# Designing a nanobody against YceI, change by change

The target was the polyisoprenoid-binding protein YceI.

Target sequence: MAGREGTYELGPENGRLLVRTGRSGLGRRAGHDLVIEATRWNAVAEVREPVEESSVEVTVDVDGLEVREGTGGVKPLTDGDRAEIKENLRKVLDVRRHPAITFASGRVAGDAIEGDLTIMGRVKPVRVRAELEGDRVRGGATVTQSRWGIKPYSAFFGALRLADDVEVEFDIRLPA

Starting nanobody, numbered sequentially along the chain: EVQLVESGGGLVQAGGSLRLSCVASGIDISSNYMAWYRQPPGNERDWVATILRLSSVYADSVKGRFTVSRDNAKNTLYLQMNSLEPEDTATYYCWDTYNEIWGQGTLVTVSS

Modelled complex:
């Protein structure tokens, strides 16, 4: 906190932004947990003292979302499976008309950041936990997809079905 | 109650510039996340730009040519459009993301 005040511009060179999904519905034991990485994003963070005066804004390019892993299913995901999942994400999120996801902080208190997450032009509040330890910021949020009208992904006759709640995780190192 | 009124559209030659305005009433745009969309003839609305408190975000097709800004005292959102191309021809709408309200639109025609 002390000595870290300032404005920071952050992106994938500073850390990772991940979305982890779980399995749901019939065939849950046959489905996969997915790790999706945001490979194109930026953030502007203003770190202040007291921390309550701090703020952050994040922009994620939807076409930069990449499926990294699939675990827990009866068969490993193939490259074809990952490509199909990405194409479905592009359709569900209507990437042509809504290519960016944004977050803008409102209230900051301790390790909690309350703010507005915009997906497909719809704004809904979310709560983010973020811990600053030295130059490292780690945390996450639970995002319930249906709040934005997003139908959780399902393909292959239900063999791959994802939960409505997804876990956003981040691990970011502030530059000097 | 909440109204968004766009203006500033018109006919312009390729390479030219226009500034669009969106005057808001019934809301305070300084506390809202405002956006510009455009609807090319015969197509659906496409996102153009969003203005946040600290930053602005642009569609790839307009980066470096368009700038979104606002004047909180006048409760007005702007879109400065430079280096216009025929593909920029569209009805431009401002959008209040929080209240989910569209303006009426303003037509921009870019001639070759």
């Amino acid at each position: 906190m002390a000595g870290r005040e300032g404005t920071y511009e952050l992106g994938p060179e500073n850390g990772r932004l991940l979305v982890r999904t779980g399995r749901s519905g019939l065939g849950r034991r046959a489905g996969h947990d997915l790790v999706i990485e945001a490979t194109r994003w930026n953030a502007v963070a203003e770190v202040r003292e007291p921390v309550e005066e701090s703020s952050v804004e994040v922009t994620v390019d939807v076409d930069g979302l990449e499926v990294r892993e699939g675990t827990g299913g009866v068969k490993p995901l193939t490259d074809g499976d990952r490509a199909e999942i990405k194409e479905n994400l592009r359709k569900v999120l209507d990437v042509r008309r809504h290519p960016a996801i944004t977050f803008a902080s409102g209230r900051v208190a301790g390790d909690a950041i309350e703010g507005d997450l915009t997906i497909m032009g719809r704004v809904k509040p979310v709560r983010v936990r973020a811990e600053l330890e030295g130059d490292r910021v780690r945390g996450g949020a639970t995002v319930t997809q249906s709040r934005w009208g997003i139908k959780p992904y399902s393909a292959f006759f239900g063999a791959l079905r994802l939960a409505d709640d997804v876990e956003v995780e981040f691990d970011i190192r502030l530059p000097a | 109650e909440v109204q968004l009124v766009e203006s500033g559209g018109g006919l312009v030659q390729a390479g030219g510039s226009l500034r669009l305005s969106c005057v808001a009433s019934g809301i305070d745009i300084s506390s809202n996340y405002m956006a510009w969309y455009r609807q090319p003839p015969g197509n659906e609305r496409d996102w153009v730009a969003t203005i946040l408190r600290l930053s602005s975000v642009y569609a790839d097709s307009v980066k470096g040519r368009f700038t979104v800004s606002r004047d909180n005292a006048k409760n007005t959102l702007y879109l400065q459009m430079n280096s216009l191309e025929p593909e920029d021809t569209a009805t431009y709408y401002c959008w209040d993301t929080y209240n989910e309200i569209w303006g009426q639109g303003t037509l921009v025609t870019v001639s070759s």

The structures and binding effects described here may be plausible, but all were computed and none was measured.

## Y33F/T97S

The first mutant changed two loops of the starting design, which served as the initial template. In CDR1, Tyr33 lay against the target's Ala104 and Asp116, and in CDR3, Thr97 touched the target's Val123.

Predicted affinity fell sharply, and the template was kept. The mutant could not be placed reliably on YceI, so there were no new contacts to read. Neither the missing tyrosine hydroxyl nor the missing threonine methyl could be singled out as the cause.

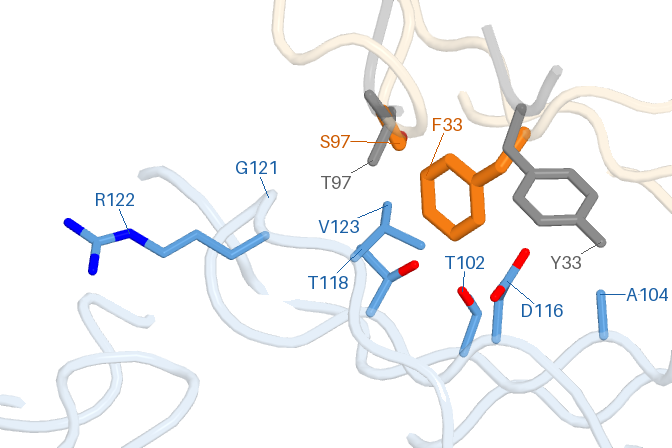
Y33F/T97S near the target's Ala104, Asp116 and Val123, with old side chains in gray, new ones in orange and target residues in blue. Only one of the repeated predictions is pictured each time, with dashes for its possible hydrogen bonds; only those that persist from model to model count as bonds in the text.

## V57P/Y98K

The nanobody's Val57, in CDR2, rested on the target's Thr59, while Tyr98 in CDR3 only grazed the target's Val123.

With proline and lysine in their places, predicted affinity was much higher, and this mutant became the template. Pro57 still met Thr59, and Lys98 had no stable partner. Nearby, the nanobody's Leu54 gained contacts with the target's Ser55 and Val56. Proline restricts the backbone and may have steadied CDR2 against that strand, although the pair did not separate its effect from the lysine's.

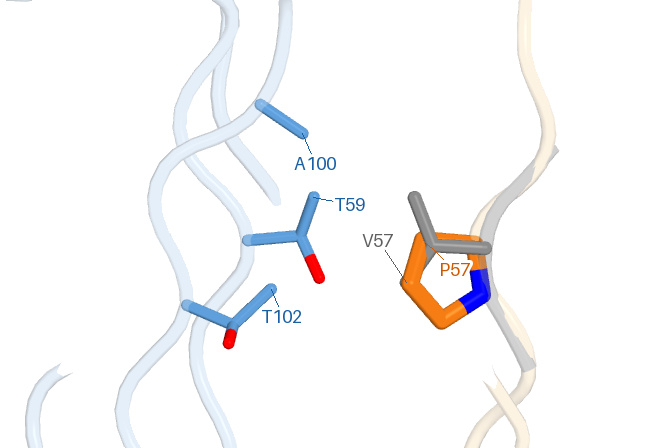
V57P beside the target's Thr59, Ala100 and Thr102.

## Y33F/P57T

In the new template, Tyr33 touched the target's Ala104 and Asp116 and also hydrogen-bonded to the latter. Pro57 sat against the target's Thr59.

Replacing both gave a far lower predicted affinity and no dependable model of the complex. Phenylalanine cannot make tyrosine's side-chain hydrogen bond, and threonine lacks proline's rigidity, so either loss could have mattered.

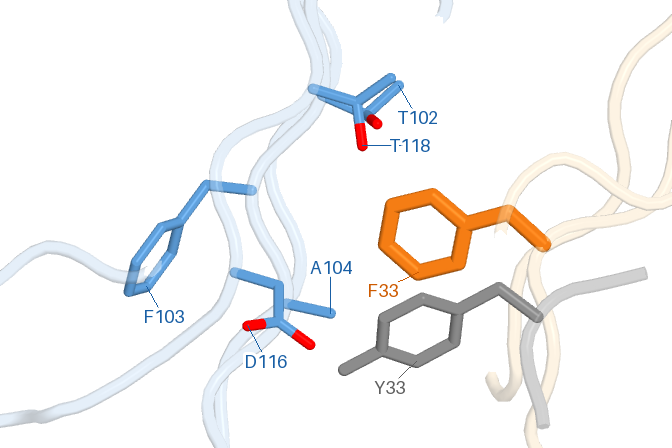
Y33F with the target's Ala104, Asp116 and Thr118.

## P57S

Here the only change was to the nanobody's Pro57, the neighbor of the target's Thr59.

Predicted affinity fell steeply. Ser57 hardly reached Thr59, and the nanobody's Leu54 lost its contacts with the target's Ser55 and Val56. Those contacts had arrived with proline and now left with it, suggesting that the ring helped position other parts of CDR2 as well as making its own contact.

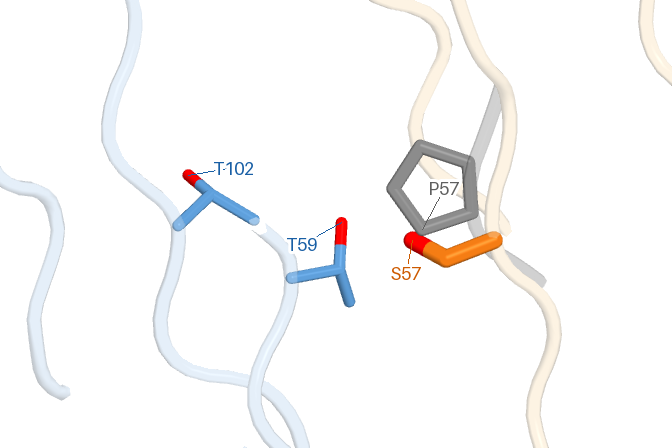
P57S next to the target's Thr59 and Thr102.

## L54V

Leu54 in CDR2 spanned the target's strand residues Val44, Glu46, Ser55, Val56 and Glu57, with a backbone hydrogen bond to Glu57. Valine shortened it by one carbon.

Predicted affinity was lower, so leucine stayed. Val54 held on to Val44 and Glu57, including the backbone bond, but lost the rest. Elsewhere, the nanobody's Tyr37 gained a hydrogen bond to the target's His98, and its Tyr33 lost the one to the target's Asp116. Valine was probably too short to cover this patch.

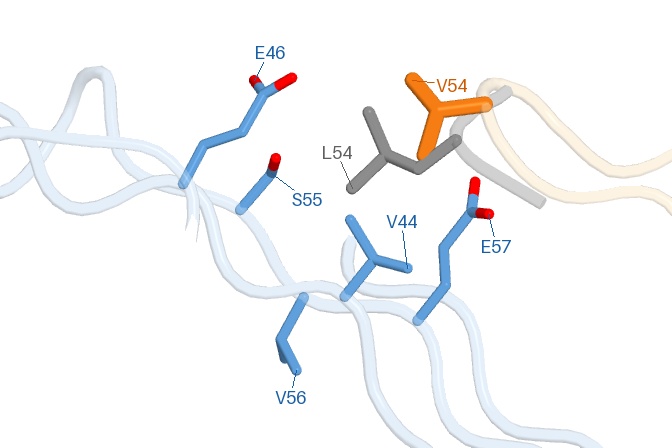
L54V among the target's Val44, Glu46, Ser55, Val56 and Glu57.

## S31R/Y33L

Both changes were in CDR1. Ser31 had no lasting contact with YceI, whereas Tyr33 touched the target's Ala104 and hydrogen-bonded to its Asp116.

Predicted affinity rose, and both changes were carried forward. Arg31 found no steady partner either, and Leu33 merely brushed the target's Asp116, Thr118 and Val123. The contacts did not explain the gain, but they suggested that the tyrosine's hydrogen bond was dispensable.

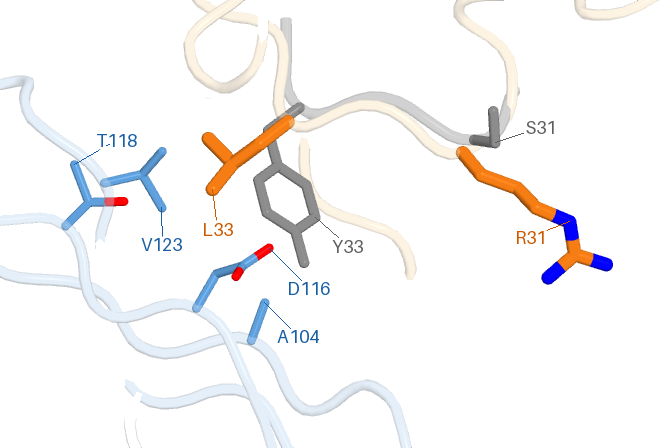
S31R/Y33L with the target's Ala104, Asp116, Thr118 and Val123.

## R53M/L54V

Arg53 in CDR2 formed a salt bridge with the target's Glu46, a hydrogen bond to its Ser55 and a backbone bond to its Glu57. Beside it, Leu54 covered the patch around the target's Val44.

The result was a large fall in predicted affinity, with no trustworthy binding arrangement. Methionine cannot form a salt bridge, which may have added to the cost already seen for valine alone.

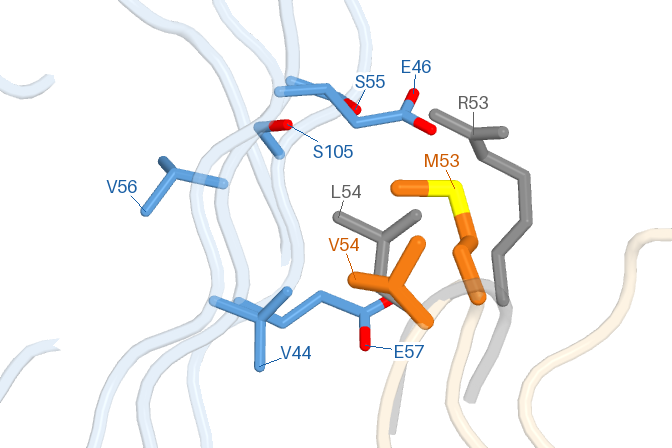
R53M/L54V laid onto the template's pose, near the target's Val44, Glu46, Ser55 and Glu57.

## L52G/P57T

This mutant altered two CDR2 residues lying along one target strand: Leu52, against the target's Glu57, and Pro57, against its Thr59.

Predicted affinity was far lower. Gly52 made only faint contact with Glu57, though Thr57 still met Thr59. The nanobody's Leu33 reached the target's Ala104, but Arg53 lost its salt bridge to the target's Glu46, and one close approach between like charges replaced another in the framework. Adding glycine and removing proline both free the backbone, so the loop may have become too flexible.

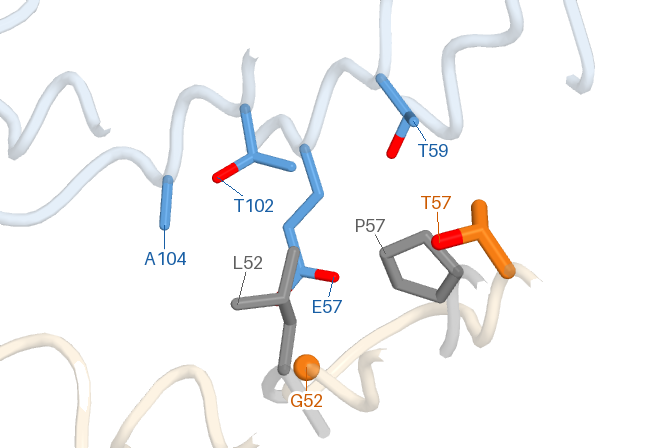
L52G/P57T alongside the target's Glu57, Thr59 and Thr102.

## L54W

Tryptophan, the largest side chain, replaced the nanobody's Leu54 on the patch formed by the target's Val44, Glu46 and Ser55 through Glu57.

Predicted affinity fell a long way. Trp54 kept its contacts with Val44, Glu46 and Glu57 and hydrogen-bonded to the target's Ser55, but no longer touched Val56. The nanobody's Arg53 lost its bridge to Glu46, while its framework Asp46 gained one to the target's Arg97. The bulky ring probably disturbed the local fit more than the new bonds could repay.

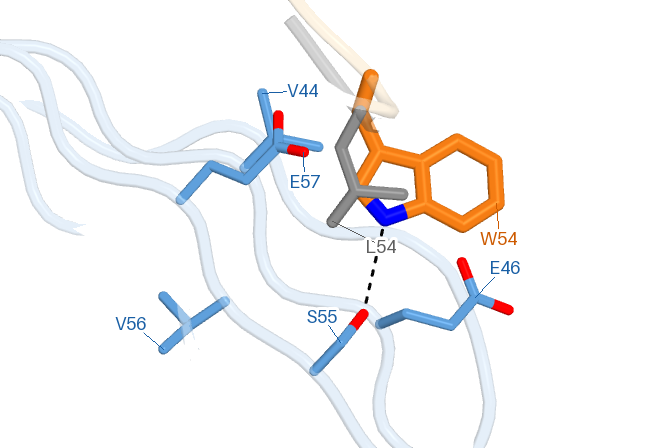
L54W with the target's Val44, Glu46, Ser55 and Glu57.

## L54K

The same leucine, whose neighbors included the target's acidic Glu46 and Glu57, was next changed to lysine.

Predicted affinity was about the same, and the template kept leucine. Lys54 lay against both glutamates, formed a salt bridge with Glu46 and hydrogen-bonded to the target's Ser55. The nanobody's Arg53 gave up those same two bonds and turned to the backbone of the target's Ser105. Lysine thus seemed to take over its neighbor's job, while its lost contacts with the target's Val44 and Val56 may have been offset by packing gained elsewhere.

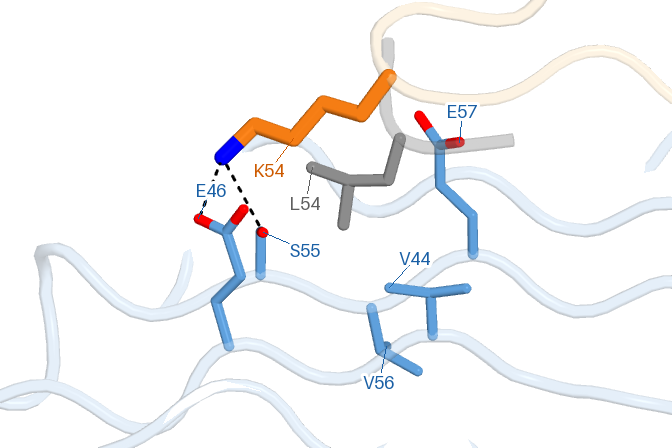
L54K near the target's Glu46, Ser55 and Glu57.

## L54Y/P57K

Tyrosine replaced the nanobody's Leu54 on the patch around the target's Val44, and lysine replaced Pro57 beside the target's Thr59.

This pair had much lower predicted affinity, and its position on YceI was uncertain. It combined two features that had each fared badly alone, an aromatic ring at 54 and the loss of proline at 57, so both plausibly contributed.

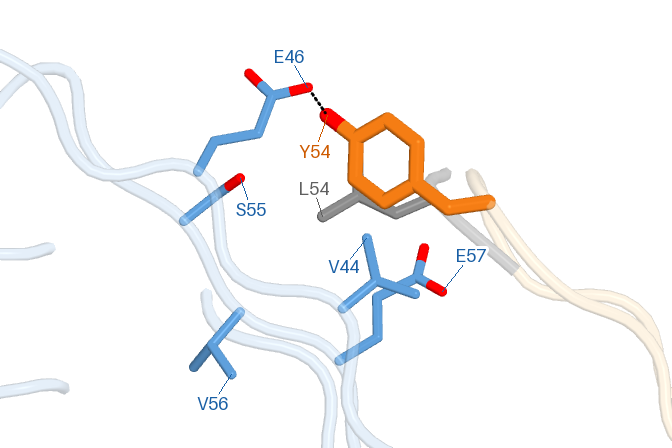
L54Y among the target's Val44, Glu46, Val56 and Glu57.

## L52R/P57T

In CDR2, Leu52 leaned on the target's Glu57 and Pro57 on its Thr59. They became arginine and threonine.

Predicted affinity fell heavily, and no convincing complex emerged. Arginine could in principle pair with the glutamate, but any such benefit did not rescue the mutant. With proline removed too, arginine's own effect remained unknown.

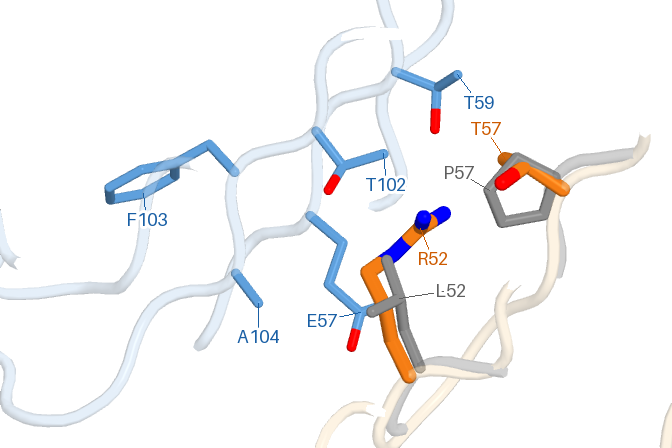
L52R/P57T superimposed on the template's pose, with the target's Glu57, Thr59 and Thr102.

## K98H

Lys98 in CDR3 made only glancing contact with the target's Asp116 and Val123.

With histidine there, predicted affinity was higher, and the change joined the template. The nanobody's new His98 hydrogen-bonded to Asp116 and settled against Val123. A compact ring with polar nitrogens appeared to suit this spot, where an acid lies near a hydrophobic side chain, better than a flexible lysine did.

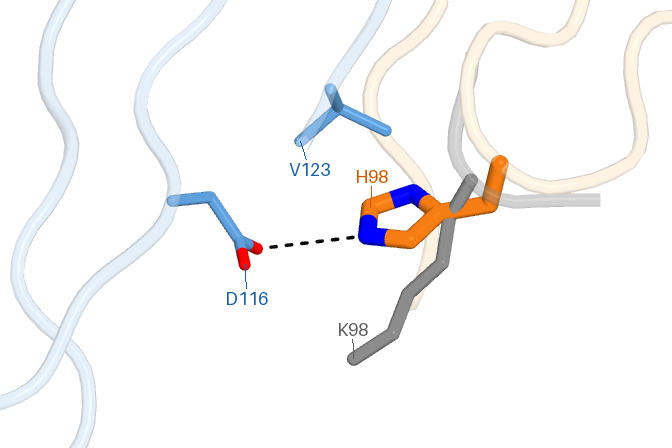
K98H beside the target's Asp116 and Val123.

## L33Y/H98K

This mutant restored two earlier nanobody residues. In the template, Leu33 lightly touched the target's Thr118 and Val123, and His98 engaged the target's Asp116 and Val123.

Predicted affinity fell. Tyr33 again lay against the target's Ala104 and Asp116, and Lys98 formed a salt bridge with Asp116 but lacked the Val123 contact. That bridge may have been worth less than histidine's fit, although the tyrosine could also have been responsible.

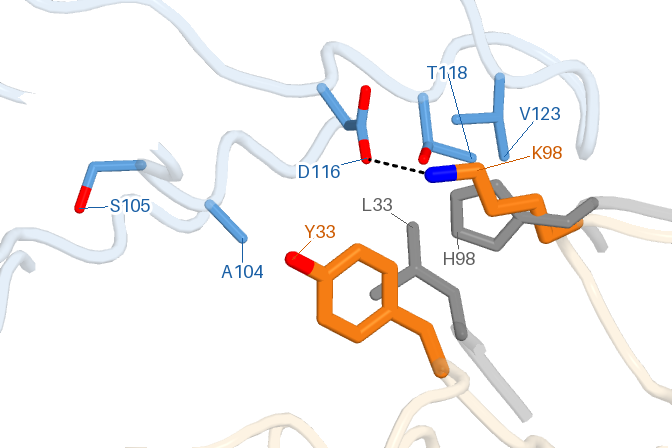
L33Y/H98K with the target's Ala104, Asp116, Thr118 and Val123.

## R31S/L33Y

Here CDR1 returned to its starting sequence. Arg31 had no consistent partner, and Leu33 only skimmed the target's Thr118 and Val123.

Predicted affinity was lower, leaving the template unchanged. Ser31 made no stable contact, and Tyr33 touched the target's Ala104. Tyrosine was common to this mutant and the previous one, hinting that leucine suited position 33 better, but it was never changed alone and the contacts offered no clear reason.

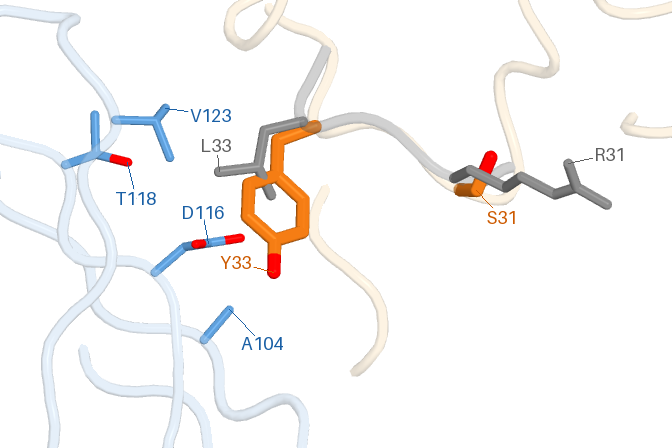
R31S/L33Y with the target's Ala104, Asp116 and Thr118.

## L52K/H98Y

Lysine replaced the nanobody's Leu52, which touched the target's Glu57. Tyrosine replaced its His98, which hydrogen-bonded to the target's Asp116 and lay against Val123.

Predicted affinity came out far lower, and the complex could not be modelled with confidence. Losing leucine's packing, histidine's hydrogen bond or both may have been the cause.

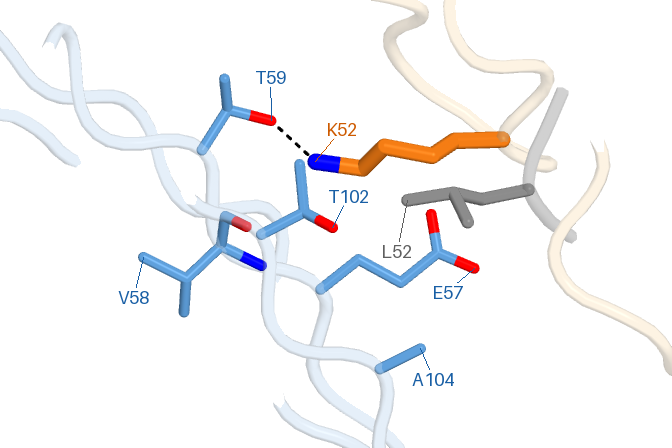
L52K near the target's Glu57, Thr59 and Thr102.

## L54I/T97L

Leu54 in CDR2, on the target's Val44, Glu46 and Ser55 through Glu57, became its isomer isoleucine. Thr97 in CDR3, against the target's Val123, became leucine.

Predicted affinity rose, and both changes were kept. Leu97 reached the target's Thr118 as well as Val123. Ile54 covered a smaller patch of Val44, Glu46 and Glu57 but retained the backbone bond. The nanobody's Leu33 and Leu52 gained contacts with the target's Ala104 and Thr102, respectively. Its Arg53 left the target's Glu46 and Ser55 for the backbone of Ser105, and its His98 lost the bond to the target's Asp116. Better hydrophobic packing probably outweighed the polar losses, though neither change could be credited alone.

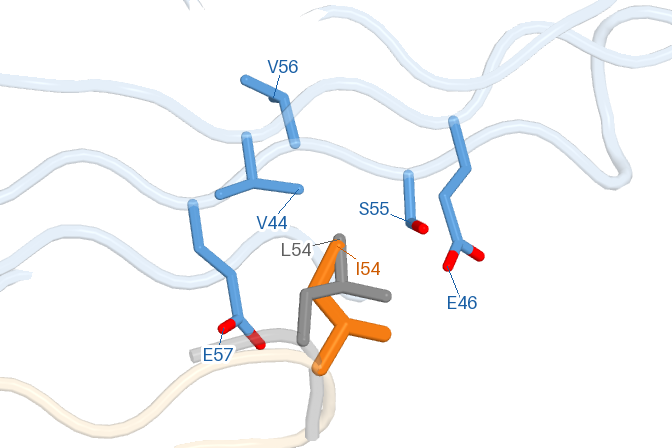
L54I among the target's Val44, Glu46, Ser55, Val56 and Glu57.

## S31R/Y33L/L54I/V57P/T97L/Y98H

Together, these changes made the best design, with a predicted affinity far higher than the starting nanobody's.

Final sequence: EVQLVESGGGLVQAGGSLRLSCVASGIDISRNLMAWYRQPPGNERDWVATILRISSPYADSVKGRFTVSRDNAKNTLYLQMNSLEPEDTATYYCWDLHNEIWGQGTLVTVSS

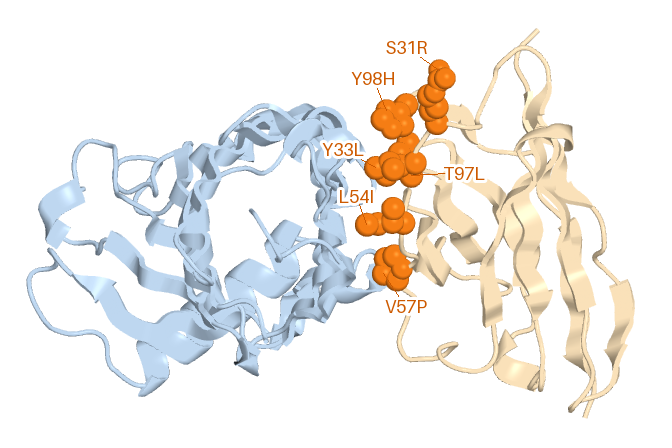
The whole final complex, with YceI in pale blue, the nanobody in pale orange and the side chains that differ from the start as orange spheres.

## What YceI wants from a binder

The predictions favored a firmly held CDR2, with nanobody residues 53 to 55 making backbone hydrogen bonds to the target's Glu57. Proline at 57 was the clearest preference, since every mutant that removed it had far lower predicted affinity. Position 54 suited a medium-sized aliphatic side chain, either leucine or, alongside Leu97, isoleucine. Lysine was tolerated there, whereas valine seemed too short and tryptophan too bulky. Leu52 and Arg53 looked worth keeping, though they were only replaced in pairs of changes.

Across the target's Ala104, Asp116, Thr118 and Val123, the predictions favored histidine over lysine at nanobody position 98 and, on the evidence of paired changes, leucines at 33 and 97.

The framework also carried part of the modelled interface, although no change tested it. Its aromatic Tyr37 and Trp47 met the target's Arg97 through Ala100, and its acidic Glu44 and Asp46 paired with the target's Arg97 and Arg96, respectively.

Overall, the predictions argued against loosening CDR2, crowding or underfilling position 54, and judging a change by its new polar bonds alone. Several mutants gained a salt bridge with no rise in predicted affinity.